Scientist: A glutamate on one of the target's helices takes hydrogen bonds from the backbone of a nanobody loop. The target is an archaeal PadR family transcriptional regulator.

Target sequence: MRGFLSFLILWLLNKKPMNGAELASEIEKRKGFRPNPGTIYPALKELTIKKVIIIKAGNGNRKIYTITPNGKEELEIAKAIFLKTFYDVISK

Starting nanobody: QVQLVESGGGLVQAGGSLRLSCAASGSTSNIIFSGWYRQAPGKQRELVAAILRFGFTFYADSVKGRFTISRDNAKNTVYLQMNSLKPGDTAVYYCNLLRRRGGRPYEYWGQGTQVTVSS

Predicted structure:
């Protein structure tokens, strides 16, 4: 259960559907290091089980992850949590 | 209208455990956020842990690995299991709920429960 990683995955998938390699690349651009398969794929599995993302087009080894309406709703609340937390840190 | 009843606070030795409960009653449909905040003397209220409608969880860095938030939807109750307590966890803990009704969020707060961790 990785709150920030899962949030970032939802945020990226809200921009467009992606596979695991594309997600890892986008995360690397923003964090400065690439998450390994032992970190990103369990997070994707958890998000899929929670029905906040789905696998839209699987063809063997290339799964395309897509945010669901449930995931969009959850993302909006998670954004508010991050904004409150960031504001508190800055205002101190 | 939603009423929140908090329980489980108290005095505990460092290294000990407590479980906080927040039971919601009234119009409890469409709860989109359930969380625990705490406020220590001389500090701002901070979010400790949250669980969202579809199971996304958040933890403050200071409690990660020690605290666990969970929810029993049948009982409309949110729990905070607090393990390996430290004196720095001493605070009043507040339950917070957001409920969406007619597209509009409504916010509810408990009255708070004191947690005191002695060394």

How are edits to this binder judged?

Colleague: Every structure and outcome here comes from computational prediction, with nothing measured in a lab. Each design is compared with the parent, the best so far. Numbering runs sequentially along each chain, without an antibody scheme. Your glutamate is target Glu74, and the loop is CDR2.

Scientist: Is Pro105→Asp, in CDR3, favourable or unfavourable for binding?

Colleague: The proline has no lasting contact with the target. The edit is predicted to be strongly favourable, and this design becomes the parent. Aspartate makes no stable contact either, but binder Arg100 gains a salt bridge to target Glu76, so the benefit may come from repositioning the loop.

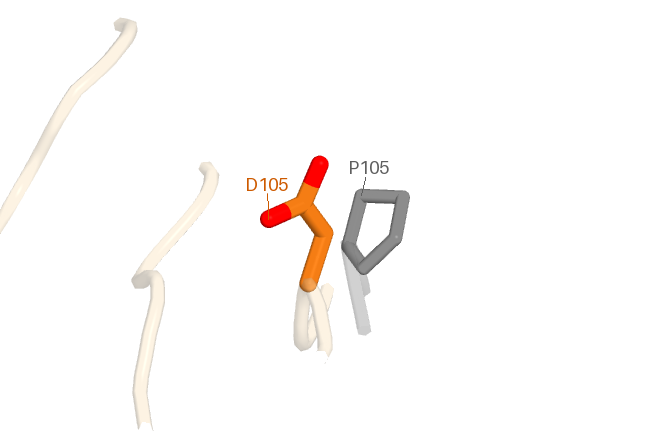
Pro105→Asp, with the old side chain gray and the new orange; target residues, blue in close-ups, are too distant to appear. In every panel, a dashed line is a polar contact in that particular model; some don't hold up in repeat predictions, and the text doesn't count them.

Scientist: What's the verdict on Ile32→Arg + Phe58→Trp + Arg100→Tyr?

Colleague: In CDR1, Ile32 rests against target Ile77; in CDR2, Phe58 touches target Met1 and Ile81; Arg100 has that salt bridge. Unfavourable, with weaker predicted binding, so the parent stays. Arg32 adds a salt bridge to target Glu73, and Trp58 meets target Ile81, Phe82 and Thr85. However, Tyr100 loses the Glu76 pairing, and binder Arg53 loses its backbone hydrogen bond to Glu74. Those losses may outweigh the gains, but no single edit can be blamed.

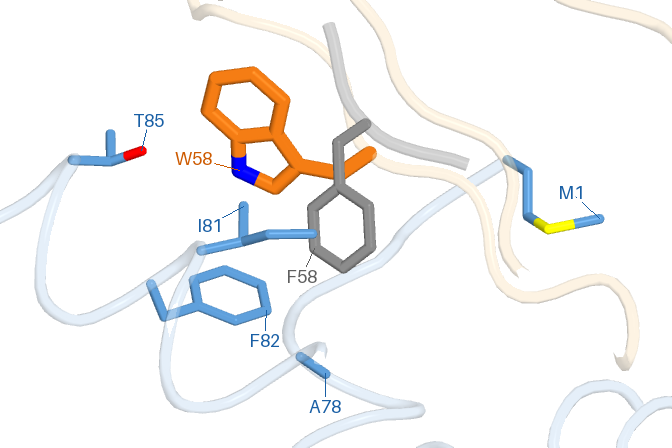
Phe58→Trp, with target Met1, Ala78, Ile81, Phe82 and Thr85.

Scientist: Does Phe56→Met favour or disfavour binding?

Colleague: This CDR2 ring lies against target Ser6, Phe7, Leu10, Leu47 and Glu74. The edit favours binding in the model and is carried forward. Methionine keeps those neighbours except Phe7, along with the backbone bond to Glu74. Binder Tyr59 gains a backbone hydrogen bond with target Arg2, while binder Phe54 and Phe58 reach target Glu73 and Gly3, respectively. A flexible chain may let the loop settle better into this largely hydrophobic patch.

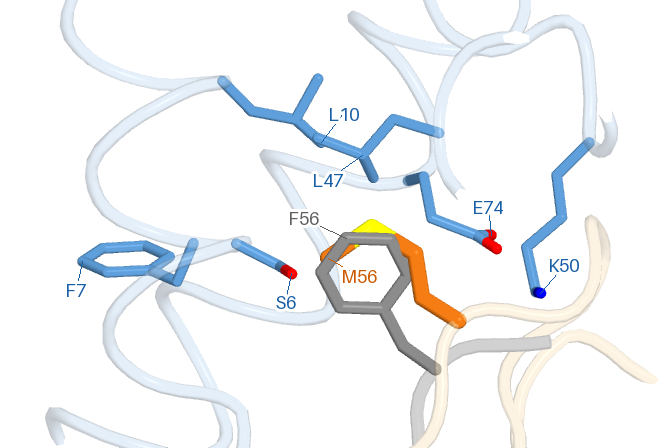
Phe56→Met, with target Ser6, Phe7, Leu10, Leu47 and Glu74.

Scientist: Quick check on Ile32→Leu + Arg53→Lys + Thr57→Ile: gain, loss, or wash?

Colleague: Ile32 touches target Ile77, Arg53 pairs with target Glu73 and bonds to Glu74 through its backbone, and Thr57 only grazes target Arg2 and Gly3. A predicted gain, so all three enter the parent. Leu32 and Ile57 behave much like their predecessors. Lys53 keeps both polar interactions and also lies along target Glu73 and Ile77. That snugger fit could explain the gain, though the edits aren't tested separately.

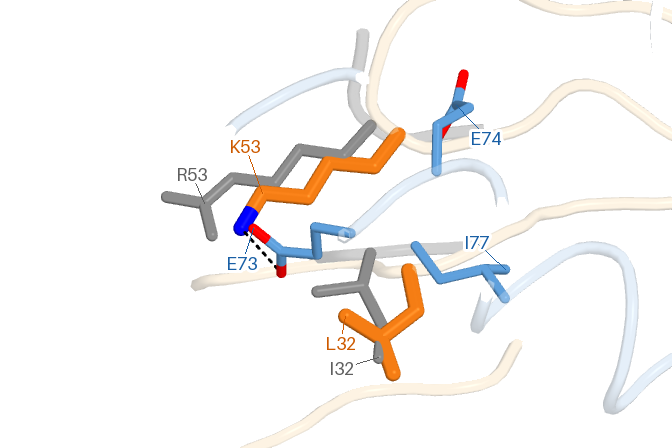
Arg53→Lys + Ile32→Leu, with target Glu73, Glu74 and Ile77.

Scientist: Is Ser34→Arg favourable or unfavourable?

Colleague: This CDR1 serine has no regular target partner. The prediction looks neutral, and the parent stays. Arginine finds no partner either, which probably explains why the added charge does so little.

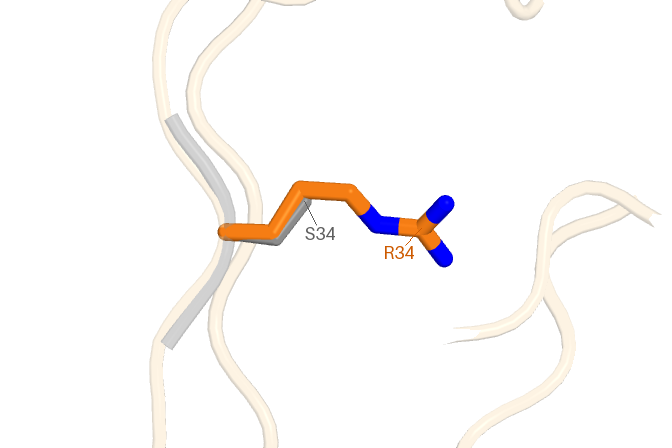
Ser34→Arg, with no target residue near enough to draw.

Scientist: What's the verdict on Met56→Phe?

Colleague: In this parent, methionine contacts target Ser6, Phe7, Leu10, Leu47 and Glu74. Unfavourable, with much weaker predicted binding, so methionine remains. The ring touches the same residues, and binder Gly55 gains a backbone bond to target Lys50. But binder Phe58 loses target Phe7, and binder Lys64 loses target Arg2. The rigid ring plausibly disturbs how nearby residues sit.

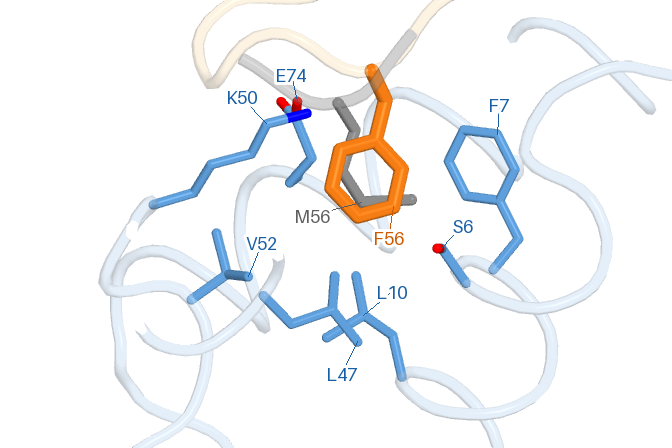
Met56→Phe, with target Ser6, Phe7, Leu10, Leu47, Lys50 and Glu74.

Scientist: Does Phe33→Val favour or disfavour binding?

Colleague: Phe33, in CDR1, leans on target Ile81. The edit is predicted to do neither and isn't kept. Valine still reaches Ile81, so a smaller hydrophobic group seems sufficient.

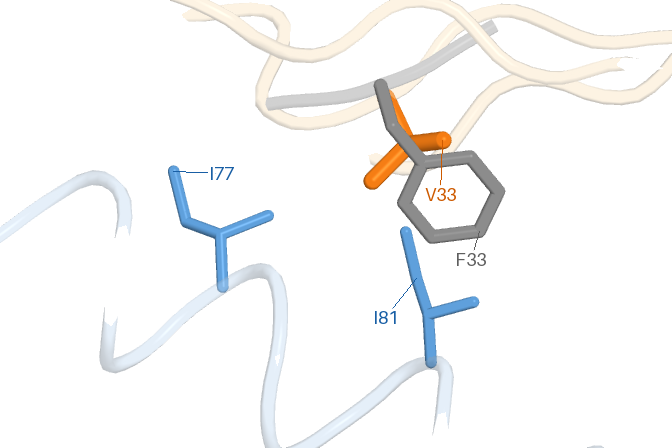
Phe33→Val, with target Ile77 and Ile81.

Scientist: And Phe33→Val + Ser34→Arg + Arg104→Leu: gain, loss, or wash?

Colleague: Of the original residues, only Phe33 consistently touches the target, at Ile81. A computed wash, leaving the parent unchanged. Valine preserves that contact, while Arg34 and CDR3's Leu104 form nothing lasting, so the interface appears little altered.

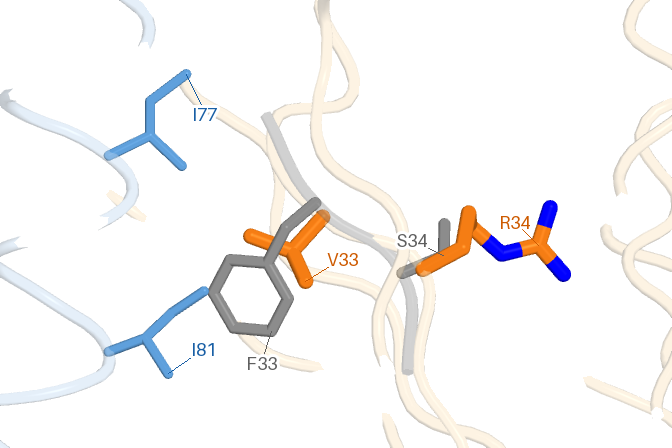
Phe33→Val + Ser34→Arg, with target Ile77 and Ile81.

Scientist: Would you call Arg101→Ala favourable or unfavourable?

Colleague: This CDR3 arginine has no stable hold on the target. Neither: the model has it as neutral, and it isn't adopted. Alanine is equally uninvolved, and binder Met56 loses touch with target Phe7 at no evident cost.

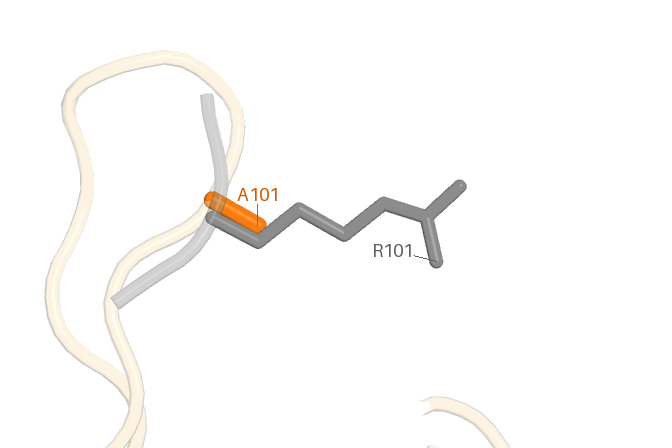
Arg101→Ala, with no target residue within drawing range.

Scientist: What's the verdict on Phe54→His?

Colleague: This CDR2 ring sits against target Val52, Asn70, Glu73 and Glu74. Strongly unfavourable for predicted binding, so phenylalanine stays. Histidine adds a hydrogen bond to Glu73 and keeps the other contacts except Val52. The new polar bond apparently cannot repay the lost hydrophobic packing.

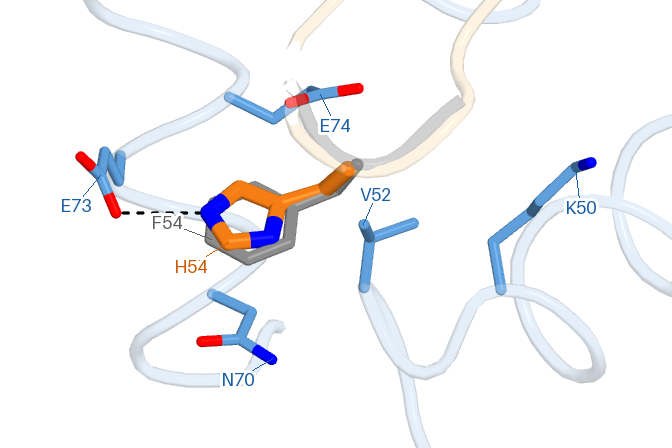
Phe54→His, with target Val52, Asn70, Glu73 and Glu74.

Scientist: Does Leu98→Val favour or disfavour binding?

Colleague: Leu98, in CDR3, makes no persistent target contact. The edit does neither in the prediction, and the parent stands. Valine also lacks a partner, so shortening the chain probably removes nothing the interface uses.

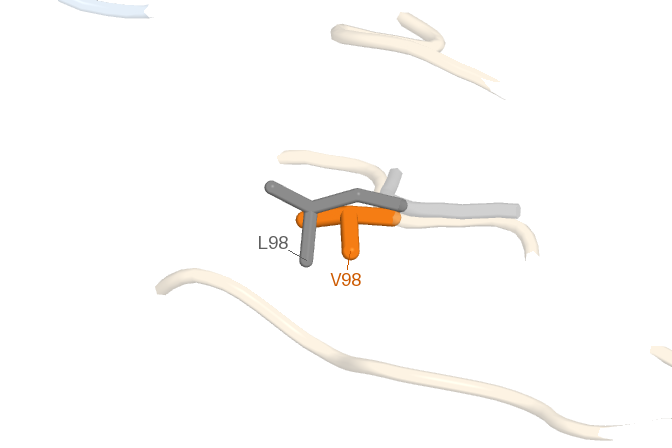
Leu98→Val, with no target residue close enough to show.

Scientist: Quick check on Leu52→Ala: gain, loss, or wash?

Colleague: Binder Leu52, in CDR2, nestles against target Glu74, Ile77, Ala78 and Ile81. A predicted wash, so leucine stays. Alanine merely brushes Glu74 and Ile77. Meanwhile binder Tyr37 and Trp109 reach target Lys84, and binder Phe58 trades target Phe7 for Ile81. Those adjustments may offset the lost packing.

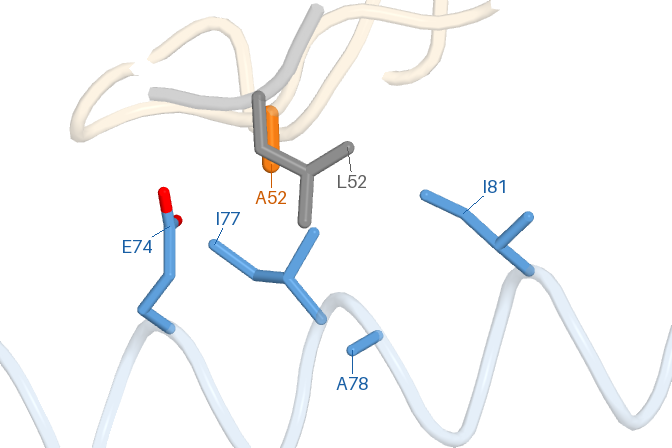
Leu52→Ala, with target Glu74, Ile77, Ala78 and Ile81.

Scientist: Is Leu32→Ile + Phe33→Gly + Asp105→Ile favourable or unfavourable?

Colleague: Leu32 touches target Ile77, Phe33 touches target Ile81, and Asp105 has no regular partner. Together the edits look neutral in the model, and none is kept. Ile32 retains its contact, Gly33 has none, and Ile105 skims target Glu76 and Ala80. Binder Leu98 now meets target Ile81, and binder Arg100 pairs with target Glu73, perhaps compensating for the missing ring.

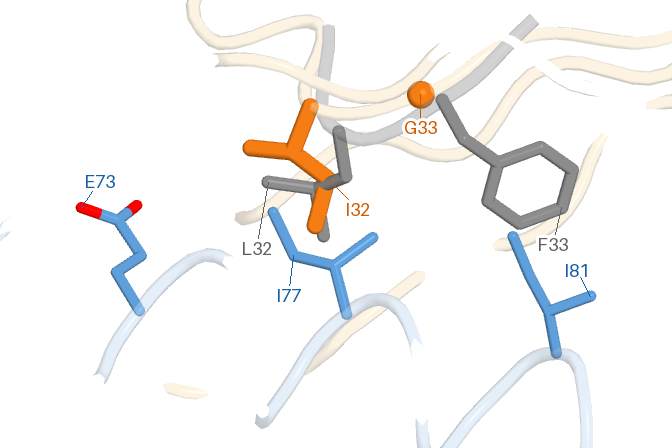
Leu32→Ile + Phe33→Gly, with target Glu73, Ile77 and Ile81.

Scientist: What's the verdict on Met56→Leu?

Colleague: Methionine occupies the patch formed by target Ser6, Phe7, Leu10, Leu47 and Glu74. Neutral: predicted binding is about unchanged, and the parent stays. Leucine gives up Ser6 and Phe7 but holds the rest, while binder Gly55 gains a backbone bond to target Lys50. Given the phenylalanine results, the patch seems to prefer a hydrophobic chain without a ring.

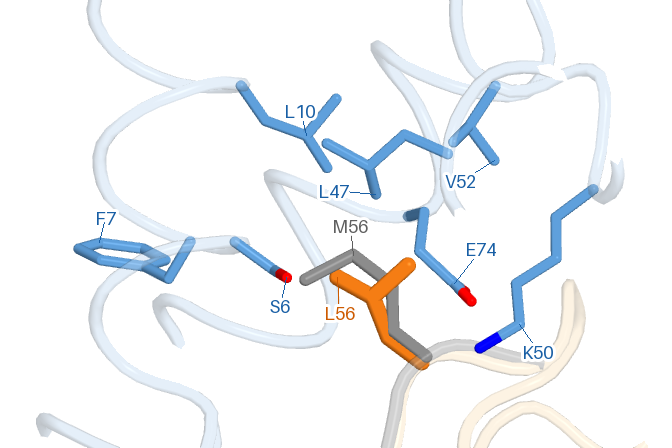
Met56→Leu, with target Ser6, Phe7, Leu10, Leu47, Lys50 and Glu74.

Scientist: Does Leu52→Glu + Phe54→Met + Phe58→Met favour or disfavour binding?

Colleague: Leu52 lies along the target helix from Glu74 to Ile81, Phe54 meets target Val52, Asn70, Glu73 and Glu74, and Phe58 contacts target Met1, Gly3, Phe7, Ala78 and Phe82. The combination heavily disfavours predicted binding and is dropped. The model cannot place this binder reliably, so there are no new contacts to interpret. Burying a negative charge near Glu74 could be costly, as could losing both rings, but the effects can't be separated.

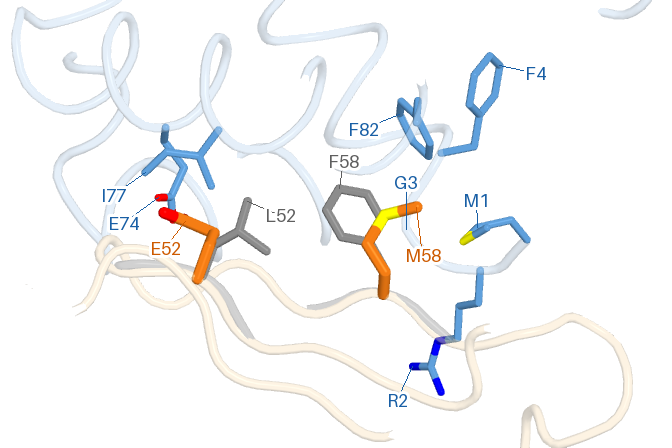
Phe58→Met + Leu52→Glu, overlaid on the parent's pose, with target Met1, Gly3, Glu74, Ile77 and Phe82.

Scientist: And Lys53→Gly: gain, loss, or wash?

Colleague: Lys53 forms a salt bridge with target Glu73, rests on target Ile77 and bonds to Glu74 through its backbone. A large predicted loss, so lysine stays. No trustworthy bound arrangement emerges, leaving the reason uncertain. Glycine removes both charge and packing, and may also loosen the loop.

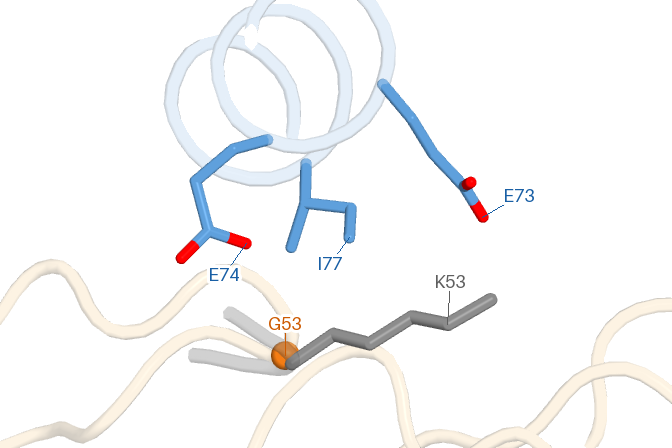
Lys53→Gly, overlaid on the parent's pose, with target Glu73, Glu74 and Ile77.

Scientist: Which design comes out best overall?

Colleague: The one carrying Ile32→Leu + Arg53→Lys + Phe56→Met + Thr57→Ile + Pro105→Asp. It is predicted to bind far better than the starting nanobody, with a confidently modelled interface.

Final sequence: QVQLVESGGGLVQAGGSLRLSCAASGSTSNILFSGWYRQAPGKQRELVAAILKFGMIFYADSVKGRFTISRDNAKNTVYLQMNSLKPGDTAVYYCNLLRRRGGRDYEYWGQGTQVTVSS

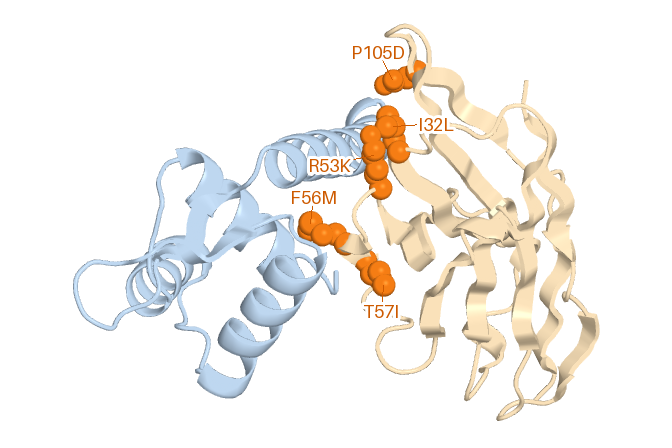
The final complex, with the target pale blue, the binder pale orange and side chains that differ from the start as orange spheres.

Scientist: So what does this target want from a binder?

Colleague: The predictions favour an interface carried by CDR2, with the backbone of binder residues 53 to 56 hydrogen-bonded to target Glu74. They favour a long, positive side chain at 53 beside target Glu73, phenylalanine at 54 reaching target Val52, and methionine or leucine at 56 against target Leu10 and Leu47. Binder Phe58, Tyr59, Asp61 and Lys64 engage the target's N-terminus, binder Leu32 covers target Ile77, and binder Glu107 pairs with target Lys84, though their individual worth is untested.

In the binder, aspartate is preferred to proline at 105, probably indirectly. Positions 33 and 52 tolerate smaller hydrophobic residues, and the edits at 34, 98, 101 and 104 change little. The predictions argue against glycine at 53, histidine at 54, phenylalanine at 56, and combining glutamate at 52 with the loss of the rings at 54 and 58.